Design review of a minibinder against a polyketide cyclase/dehydrase

The target was a polyketide cyclase/dehydrase from Actinomycetota.

Target sequence: MMSRSIRAEITIQAEPQRVWDILTRFEEYPAWNPFIIRAQGVPRTGERLTLTMKPGKRPMTFRPTVLEASENQTLEWLGRLGIPGIFDGQHRFELNPLPGGGTHLIQSEIFSGLLVPLMPKLLDNTQESFRRLNEALAHRVEEN

Starting binder sequence: MTVKEILAEAKKLAKGVKNPDDIVIFLSYLDEDKSDDNEEDKKAILEAREDLVELAKKKKKKQ

Structure prediction before any mutation:
């Protein structure tokens, strides 16, 4: 099975709980998130979300299932394009506390499935979108 | 598998999809300029996109 992973990291000058609160306040995403421009649902394992993402010029809507929502630690979901195995994206946010205060955030995704070789431009745009999301999240969190 | 074979298999799987919105999401992932070095692949992707648009319309009308 073809796969590709992407990863973007940032250090945020706030404790993990503050980062988690903003990351999981889905109704506010349109106000700050340049990549996930709308989000609906509950951040709880097994729940299905509705996410509108804009990695390029066209917004795209996904209905992933939450795989993990460990408070202040991990938010992870699996997006599946129609049926299993055609194109899956396992999207993960990891929050790690830093010894002197602050949070190291890792945003990553594993893309897998039949169609991964046909979508290199989407994957590259998503890599840049992860960086922009991370920066916008840090900015919003650190405003206080 | 070749690009044509991948696309044929993807179209076959899309025919079994219940919700036409899932086909629309799939279309947003298809990258028509996947490779600058193969015009036949670009043409195949464009044709598959057109076929999938029509498939999604047909499924919407039946619901």
């Amino acid at each position: 099975m073809m796969s590709r992973s992407i990863r973007a990291e940032i250090t945020i000058q706030a404790e993990p709980q503050r980062v988690w609160d903003i990351l999981t306040r889905f109704e506010e995403y349109p106000a700050w998130n340049p990549f996930i421009i709308r989000a609906q649902g509950v951040p709880r394992t097994g729940e299905r979300l509705t996410l509108t993402m804009k990695p390029g010029k066209r917004p795209m809507t996904f209905r992933p299932t939450v795989l993990e929502a460990s408070e202040n630690q991990t938010l992870e979901w699996l997006g599946r394009l129609g049926i299993p195995g055609i194109f899956d994206g396992q999207h993960r946010f990891e929050l790690n506390p830093l010894p002197g205060g602050g949070t190291h955030l890792i945003q990553s995704e594993i893309f897998s499935g039949l169609l991964v070789p046909l979508m290199p431009k989407l994957l590259d745009n998503t890599q840049e979108s992860f960086r922009r999301l991370n920066e916008a999240l840090a900015h919003r969190v650190e405003e206080n | 598998m070749t690009v044509k074979e991948i696309l044929a298999e993807a179209k076959k799987l899309a025919k079994g999809v219940k919700n036409p919105d899932d086909i629309v999401i799939f279309l947003s992932y298809l990258d028509e300029d996947k490779s600058d070095d193969n015009e036949e692949d670009k043409k195949a992707i464009l044709e598959a996109r057109e076929d999938l648009v029509e498939l999604a319309k047909k499924k919407k009308k039946k619901q």

All structures and outcomes described here were computed rather than measured, and real binding may differ.

1. The first candidate combined K34H and S35K, and it ranked better than the starting binder. In the binder's second helix, K34 had rested against target L118. H34 kept that contact and added a hydrogen bond to the L118 backbone, while binder L13 gained contact with target L114. Loop position 35 made no steady contact as serine or lysine. The hydrogen bond offered a plausible explanation, although neither substitution was tested alone. This candidate became the working design.

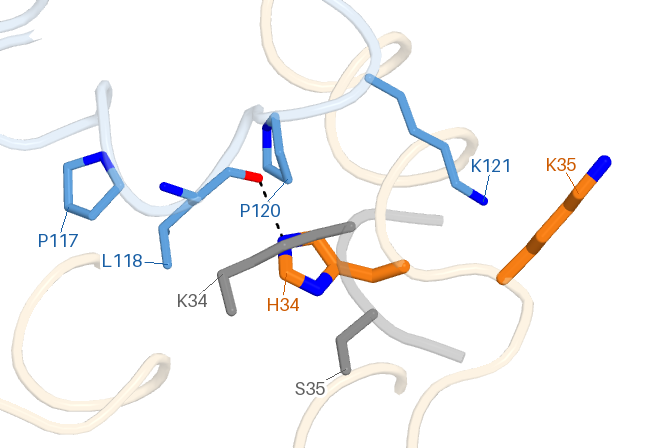
K34H and S35K are shown near target P117, L118, P120 and K121, with old side chains in gray, new ones in orange and target residues in blue. Each close-up shows one of several predicted models, with close polar atoms joined by dashes; a bond that most other predictions lack is treated as absent in the text.

2. L30F and E32D, both in the second helix, were strongly disfavored by the calculation. Binder L30 had sat against target L118 and M119, whereas E32 had only grazed target K121. The altered binder could not be placed reliably, so its contacts were unknown. A phenyl ring may have been too bulky for the space that leucine filled, but the shorter aspartate, a poorer helix former, could also have contributed. Neither was kept.

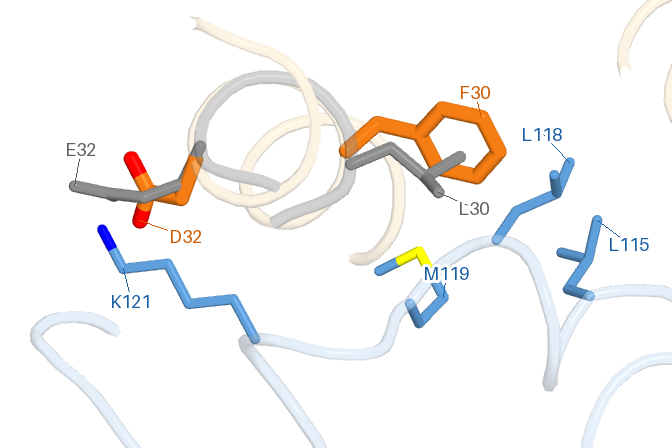
L30F and E32D are shown with target L115, L118, M119 and K121.

3. I25E was predicted to strengthen binding and entered the working design. This second-helix position had no steady target contact immediately before or after the substitution, but nearby binder S28 gained a hydrogen bond to target R58. A negative charge in the neighborhood may have helped position that arginine, which would make the benefit indirect.

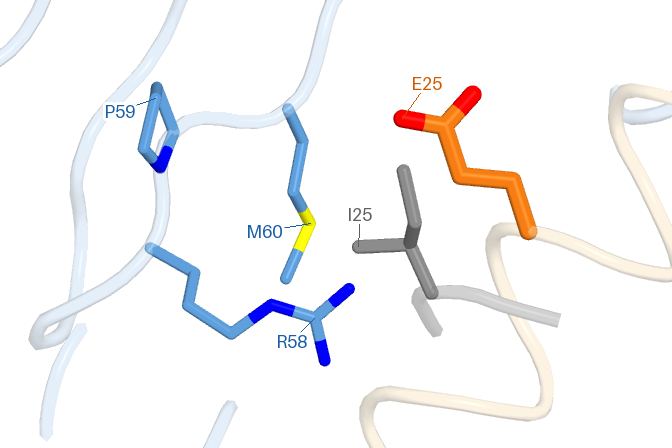
I25E is shown beside target R58, P59 and M60.

4. With S28E and D33E, computed binding stayed about the same. Binder E28 formed a salt bridge with target R58 in place of the serine's hydrogen bonds. E33 preserved the aspartate's contacts with target M119 and K121 and its hydrogen bonds to the K121 and L122 backbone, and also reached P120. Binder L27 lost contact with target L115. These exchanges apparently balanced out, and the pair was not adopted.

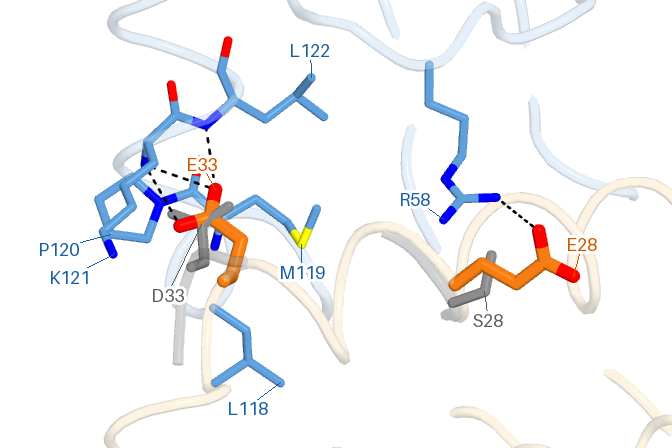
D33E and S28E are shown with target R58 and the stretch from L118 to L122.

5. K62A, near the end of the binder's third helix, ranked worse and was dropped. Neither side chain touched the target steadily, but contacts shifted along the second helix. Binder L27 left target L115, S28 traded a backbone hydrogen bond for packing against target R58, and Y29 met target P55 while moving its hydrogen bond from the backbone of target P59 to that of R58. The contacts did not explain how so remote a substitution would cause this.

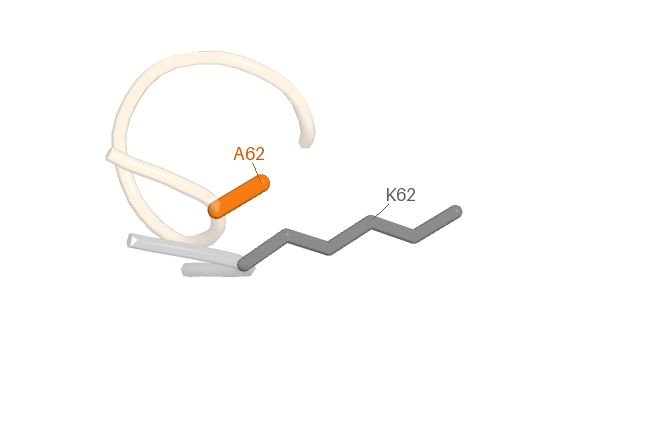
K62A is shown with no target residue close enough to draw.

6. Computed binding went down sharply with I6E and A10H in the first helix. Binder I6 had lain against target L114, P117 and L118, and A10 had lightly brushed target L114 and L115. No dependable bound arrangement emerged for the candidate. A charge facing this nonpolar patch and a larger side chain in place of alanine were both plausible liabilities, and both substitutions were discarded.

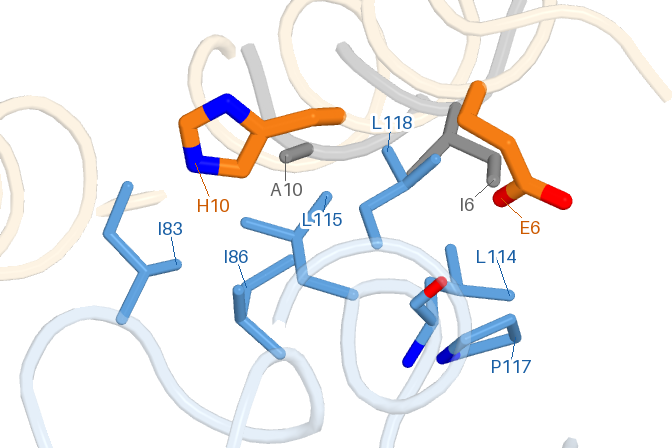
I6E and A10H are shown with target I83, I86, L114, L115, P117 and L118.

7. The calculation favored G16L together with D33E. Binder G16, at the end of the first helix, had made no steady contact, whereas leucine reached target I83. E33 retained the aspartate's interactions around target M119, K121 and L122 and added a hydrogen bond from its own backbone to K121. Binder L27 lost target L115. Since D33E had brought no net gain in candidate 4, covering the nonpolar I83 seemed the likelier benefit, though G16L was not isolated. Both were carried forward.

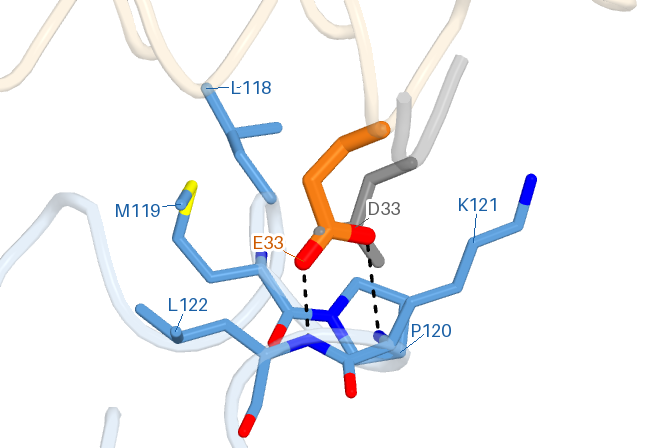
D33E is shown against target L118, M119, P120, K121 and L122.

8. A candidate carrying L7M, L16P, D22E and F26Y ranked far worse, leaving the working design unchanged. Binder F26 had nestled among target M60, L81, F87, L115, M119 and L122. Tyrosine gained target F62 but lost L115, M119 and L122. Binder M7 and P16 only skimmed target L118 and I83, respectively, where the leucines had packed, and E22 made only glancing contacts. Binder V3 also lost target L118. Burying a hydroxyl in a nonpolar site or putting proline in a helix could each have been costly, but the four effects could not be separated.

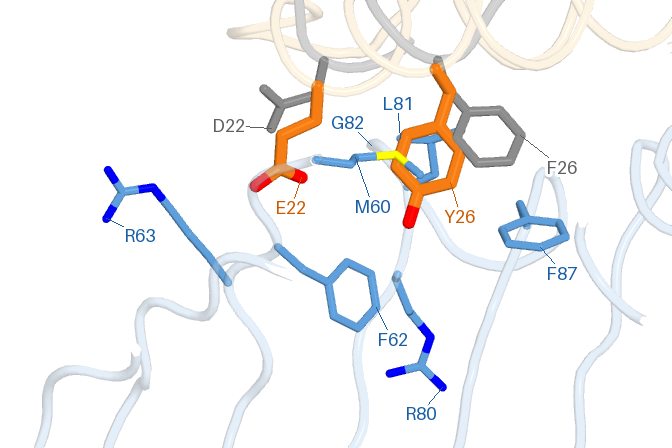
F26Y and D22E are shown with target M60, F62, R63, R80, L81, G82 and F87.

9. V17L alone was predicted to weaken binding greatly and was set aside. In the loop between the binder's first two helices, valine and leucine both contacted target G82 and I83, so the contacts did not account for the loss. One possibility was that this turn had too little room for a longer side chain.

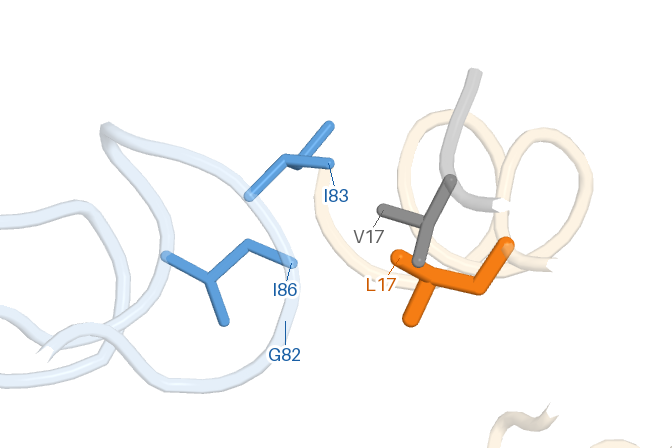
V17L is shown next to target G82, I83 and I86.

10. Computed binding went up with D22L. Early in the second helix, the aspartate had scarcely reached target L81, while leucine settled against both M60 and L81. Binder L13 shifted from target I83 to G85, and binder E25 and S28 gained packing against target M60 and R58, respectively. Binder L7 lost target L118, and Y29 lost its hydrogen bond to target P59. Replacing a charge with a hydrocarbon side chain probably suited this greasy surface, and L22 joined the working design.

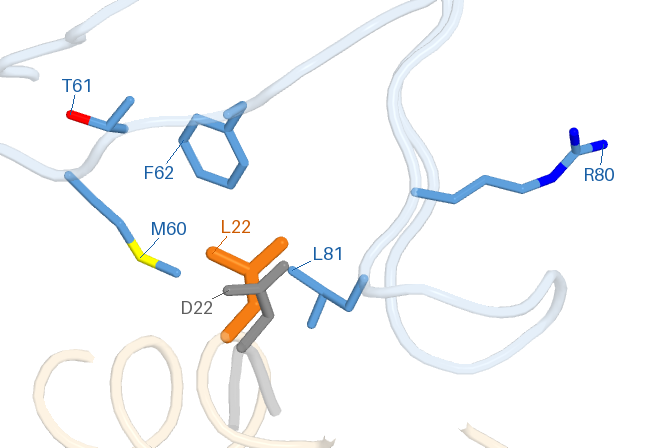
D22L is shown with target M60, T61, F62, R80 and L81.

11. A8E and K11V left the ranking essentially unchanged and were not retained. Neither first-helix position engaged the target steadily before or after, which was consistent with their tolerance of altered charge. Binder L7 regained target L118 without evident benefit.

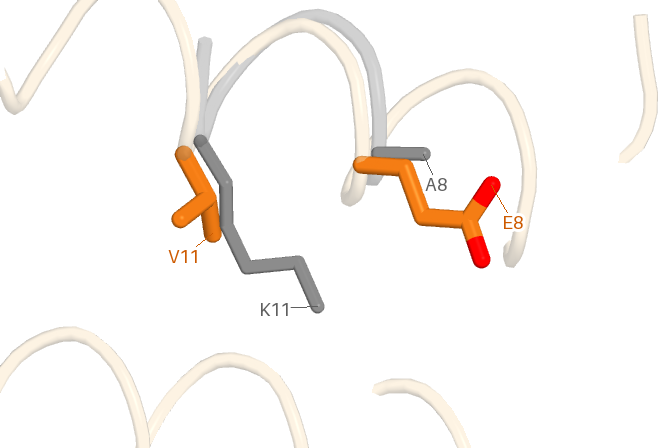
A8E and K11V are shown with no target residue near enough to include.

12. K62A, tried again on the newer working design, made no appreciable difference to predicted binding. The position still lacked steady target contact, and this time nothing shifted elsewhere. The loss in candidate 5 therefore seemed to reflect that particular background or variation in the prediction more than a need for lysine. The working design kept K62.

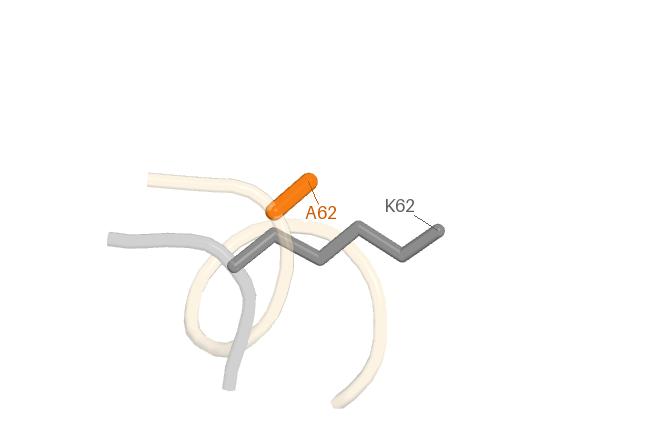
K62A is shown on the binder, with no target residue within drawing range.

13. Y29L ranked about level with the working design. In the second helix, tyrosine had contacted target P55, R58, M60 and L122 and hydrogen-bonded to the R58 backbone. Leucine touched only target M60 and M119. Binder L7 recovered target L118, while binder L22 and S28 lost their packing against target M60 and R58. The ring and its hydroxyl thus appeared dispensable when a nonpolar side chain remained. The candidate was not taken forward.

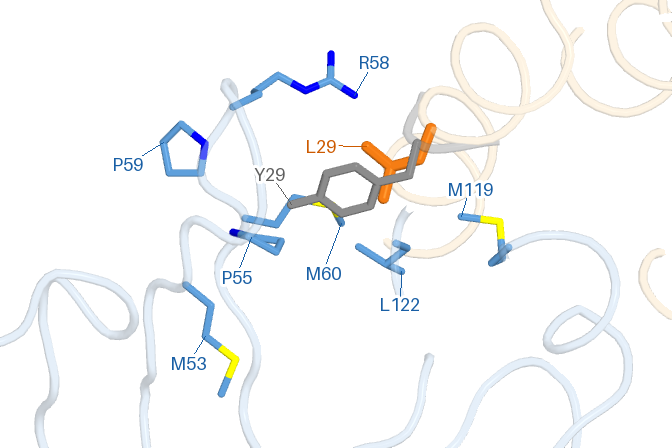
Y29L is shown among target M53, P55, R58, P59, M60, M119 and L122.

14. The calculation neither favored nor disfavored V17A with S28E, and the working design stayed as it was. Binder A17 held on to target I83 but lost G82, while E28 again replaced a hydrogen bond to target R58 with a salt bridge. Set beside candidate 9, this suggested that position 17 tolerated shrinking better than growing, although S28E could have masked a cost.

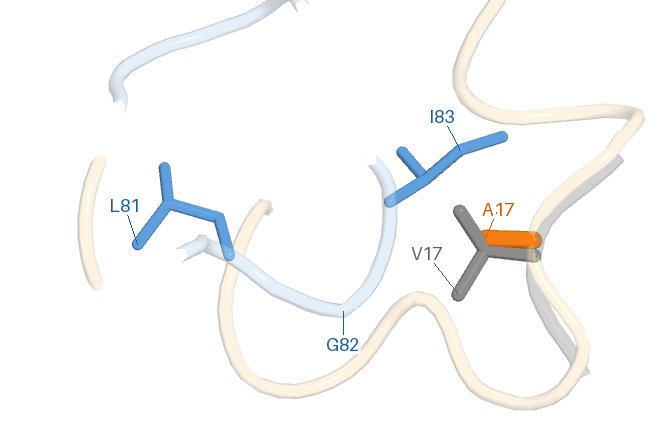
V17A is shown beside target L81, G82 and I83.

15. Computed binding held steady with E9K in the first helix. Glutamate and lysine both leaned on target L114, and binder Y29 picked up target M119. The indifference to charge reversal suggested that position 9 touched the leucine through the hydrocarbon stem common to both side chains. E9 stayed in place.

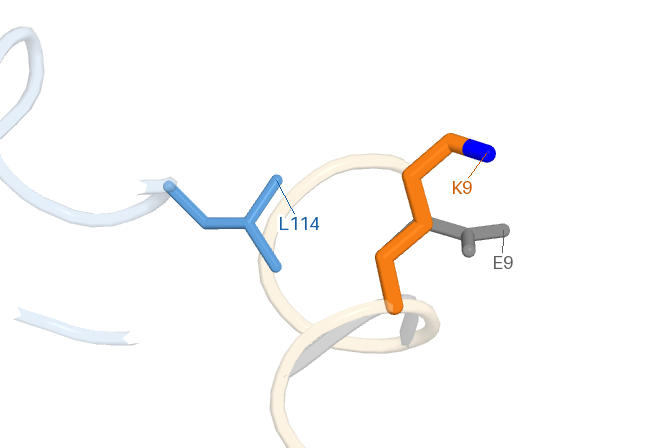
E9K is shown with target L114.

16. L27F, S28E, Y29L and D31V, all in the second helix, were together predicted to strengthen binding. Binder F27 rested against target L115, which leucine had only grazed. L29 contacted target P55, M60 and L122 without the tyrosine's hydrogen bond, E28 kept only a faint contact with target R58, and position 31 still had no steady partner. Binder L13 and L22 gained target I83 and F62, respectively, while binder V3 and E25 lost target L118 and M60. Because S28E and Y29L had appeared in neutral candidates, better coverage of L115 was a reasonable explanation, but V31 or the combination could also have mattered. All four were kept.

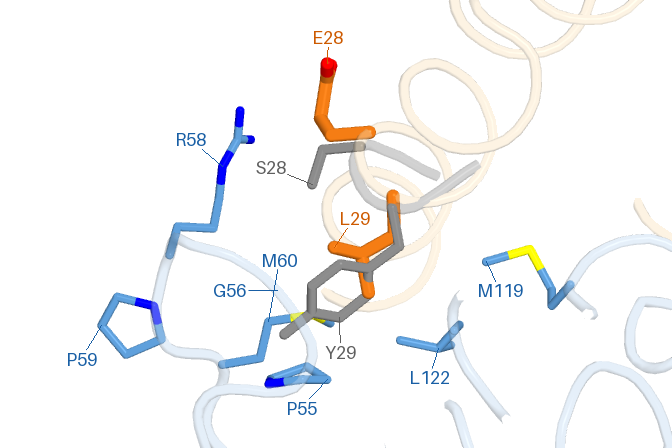
Y29L and S28E are shown with target P55, G56, R58, P59, M60, M119 and L122.

Candidate 16 was the best design overall. It ranked far better than the starting binder, and its interface was predicted with confidence. It carried G16L, D22L, I25E, L27F, S28E, Y29L, D31V, D33E, K34H and S35K.

Final binder sequence: MTVKEILAEAKKLAKLVKNPDLIVEFFELLVEEHKDDNEEDKKAILEAREDLVELAKKKKKKQ

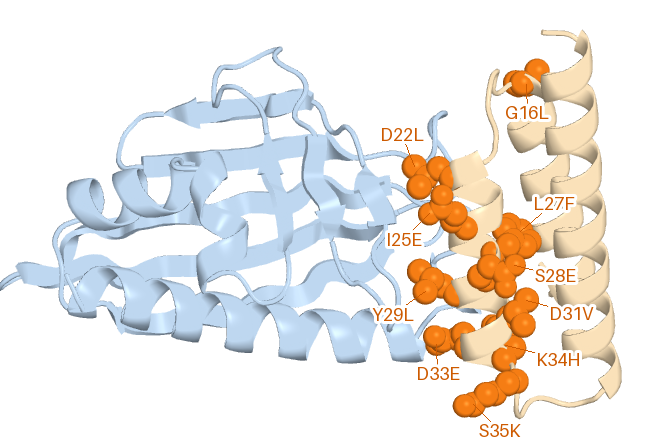
The whole final complex is shown with the target in pale blue, the binder in pale orange and side chains that differ from the start as orange spheres.

For this target, the predictions favored a broad nonpolar face with hydrogen bonds at its edge. Binder F26 lay at the center, against target M60, L81, F87, L115, M119 and L122, flanked by binder L22, I23, F27, L29 and L30. Leucine in place of aspartate at position 22 was the clearest isolated gain in packing, while position 29 accepted either tyrosine or leucine. Binder L13, L16 and V17 covered the target loop around I83, and binder I6 covered target L114 and L118.

At the edge, the favored designs used an acidic residue at binder position 33 and histidine at 34 to hydrogen-bond to the target backbone at K121, L122 and L118. Glutamate was preferred to isoleucine at binder position 25, but a salt bridge from position 28 to target R58 brought no evident advantage, nor did charge changes at binder positions 8, 9 and 11.

The predictions argued most directly against enlarging binder V17 to leucine. They also suggested caution with glutamate at 6, histidine at 10, proline at 16, tyrosine at 26 and phenylalanine at 30, although each of those was disfavored only in combination with other substitutions.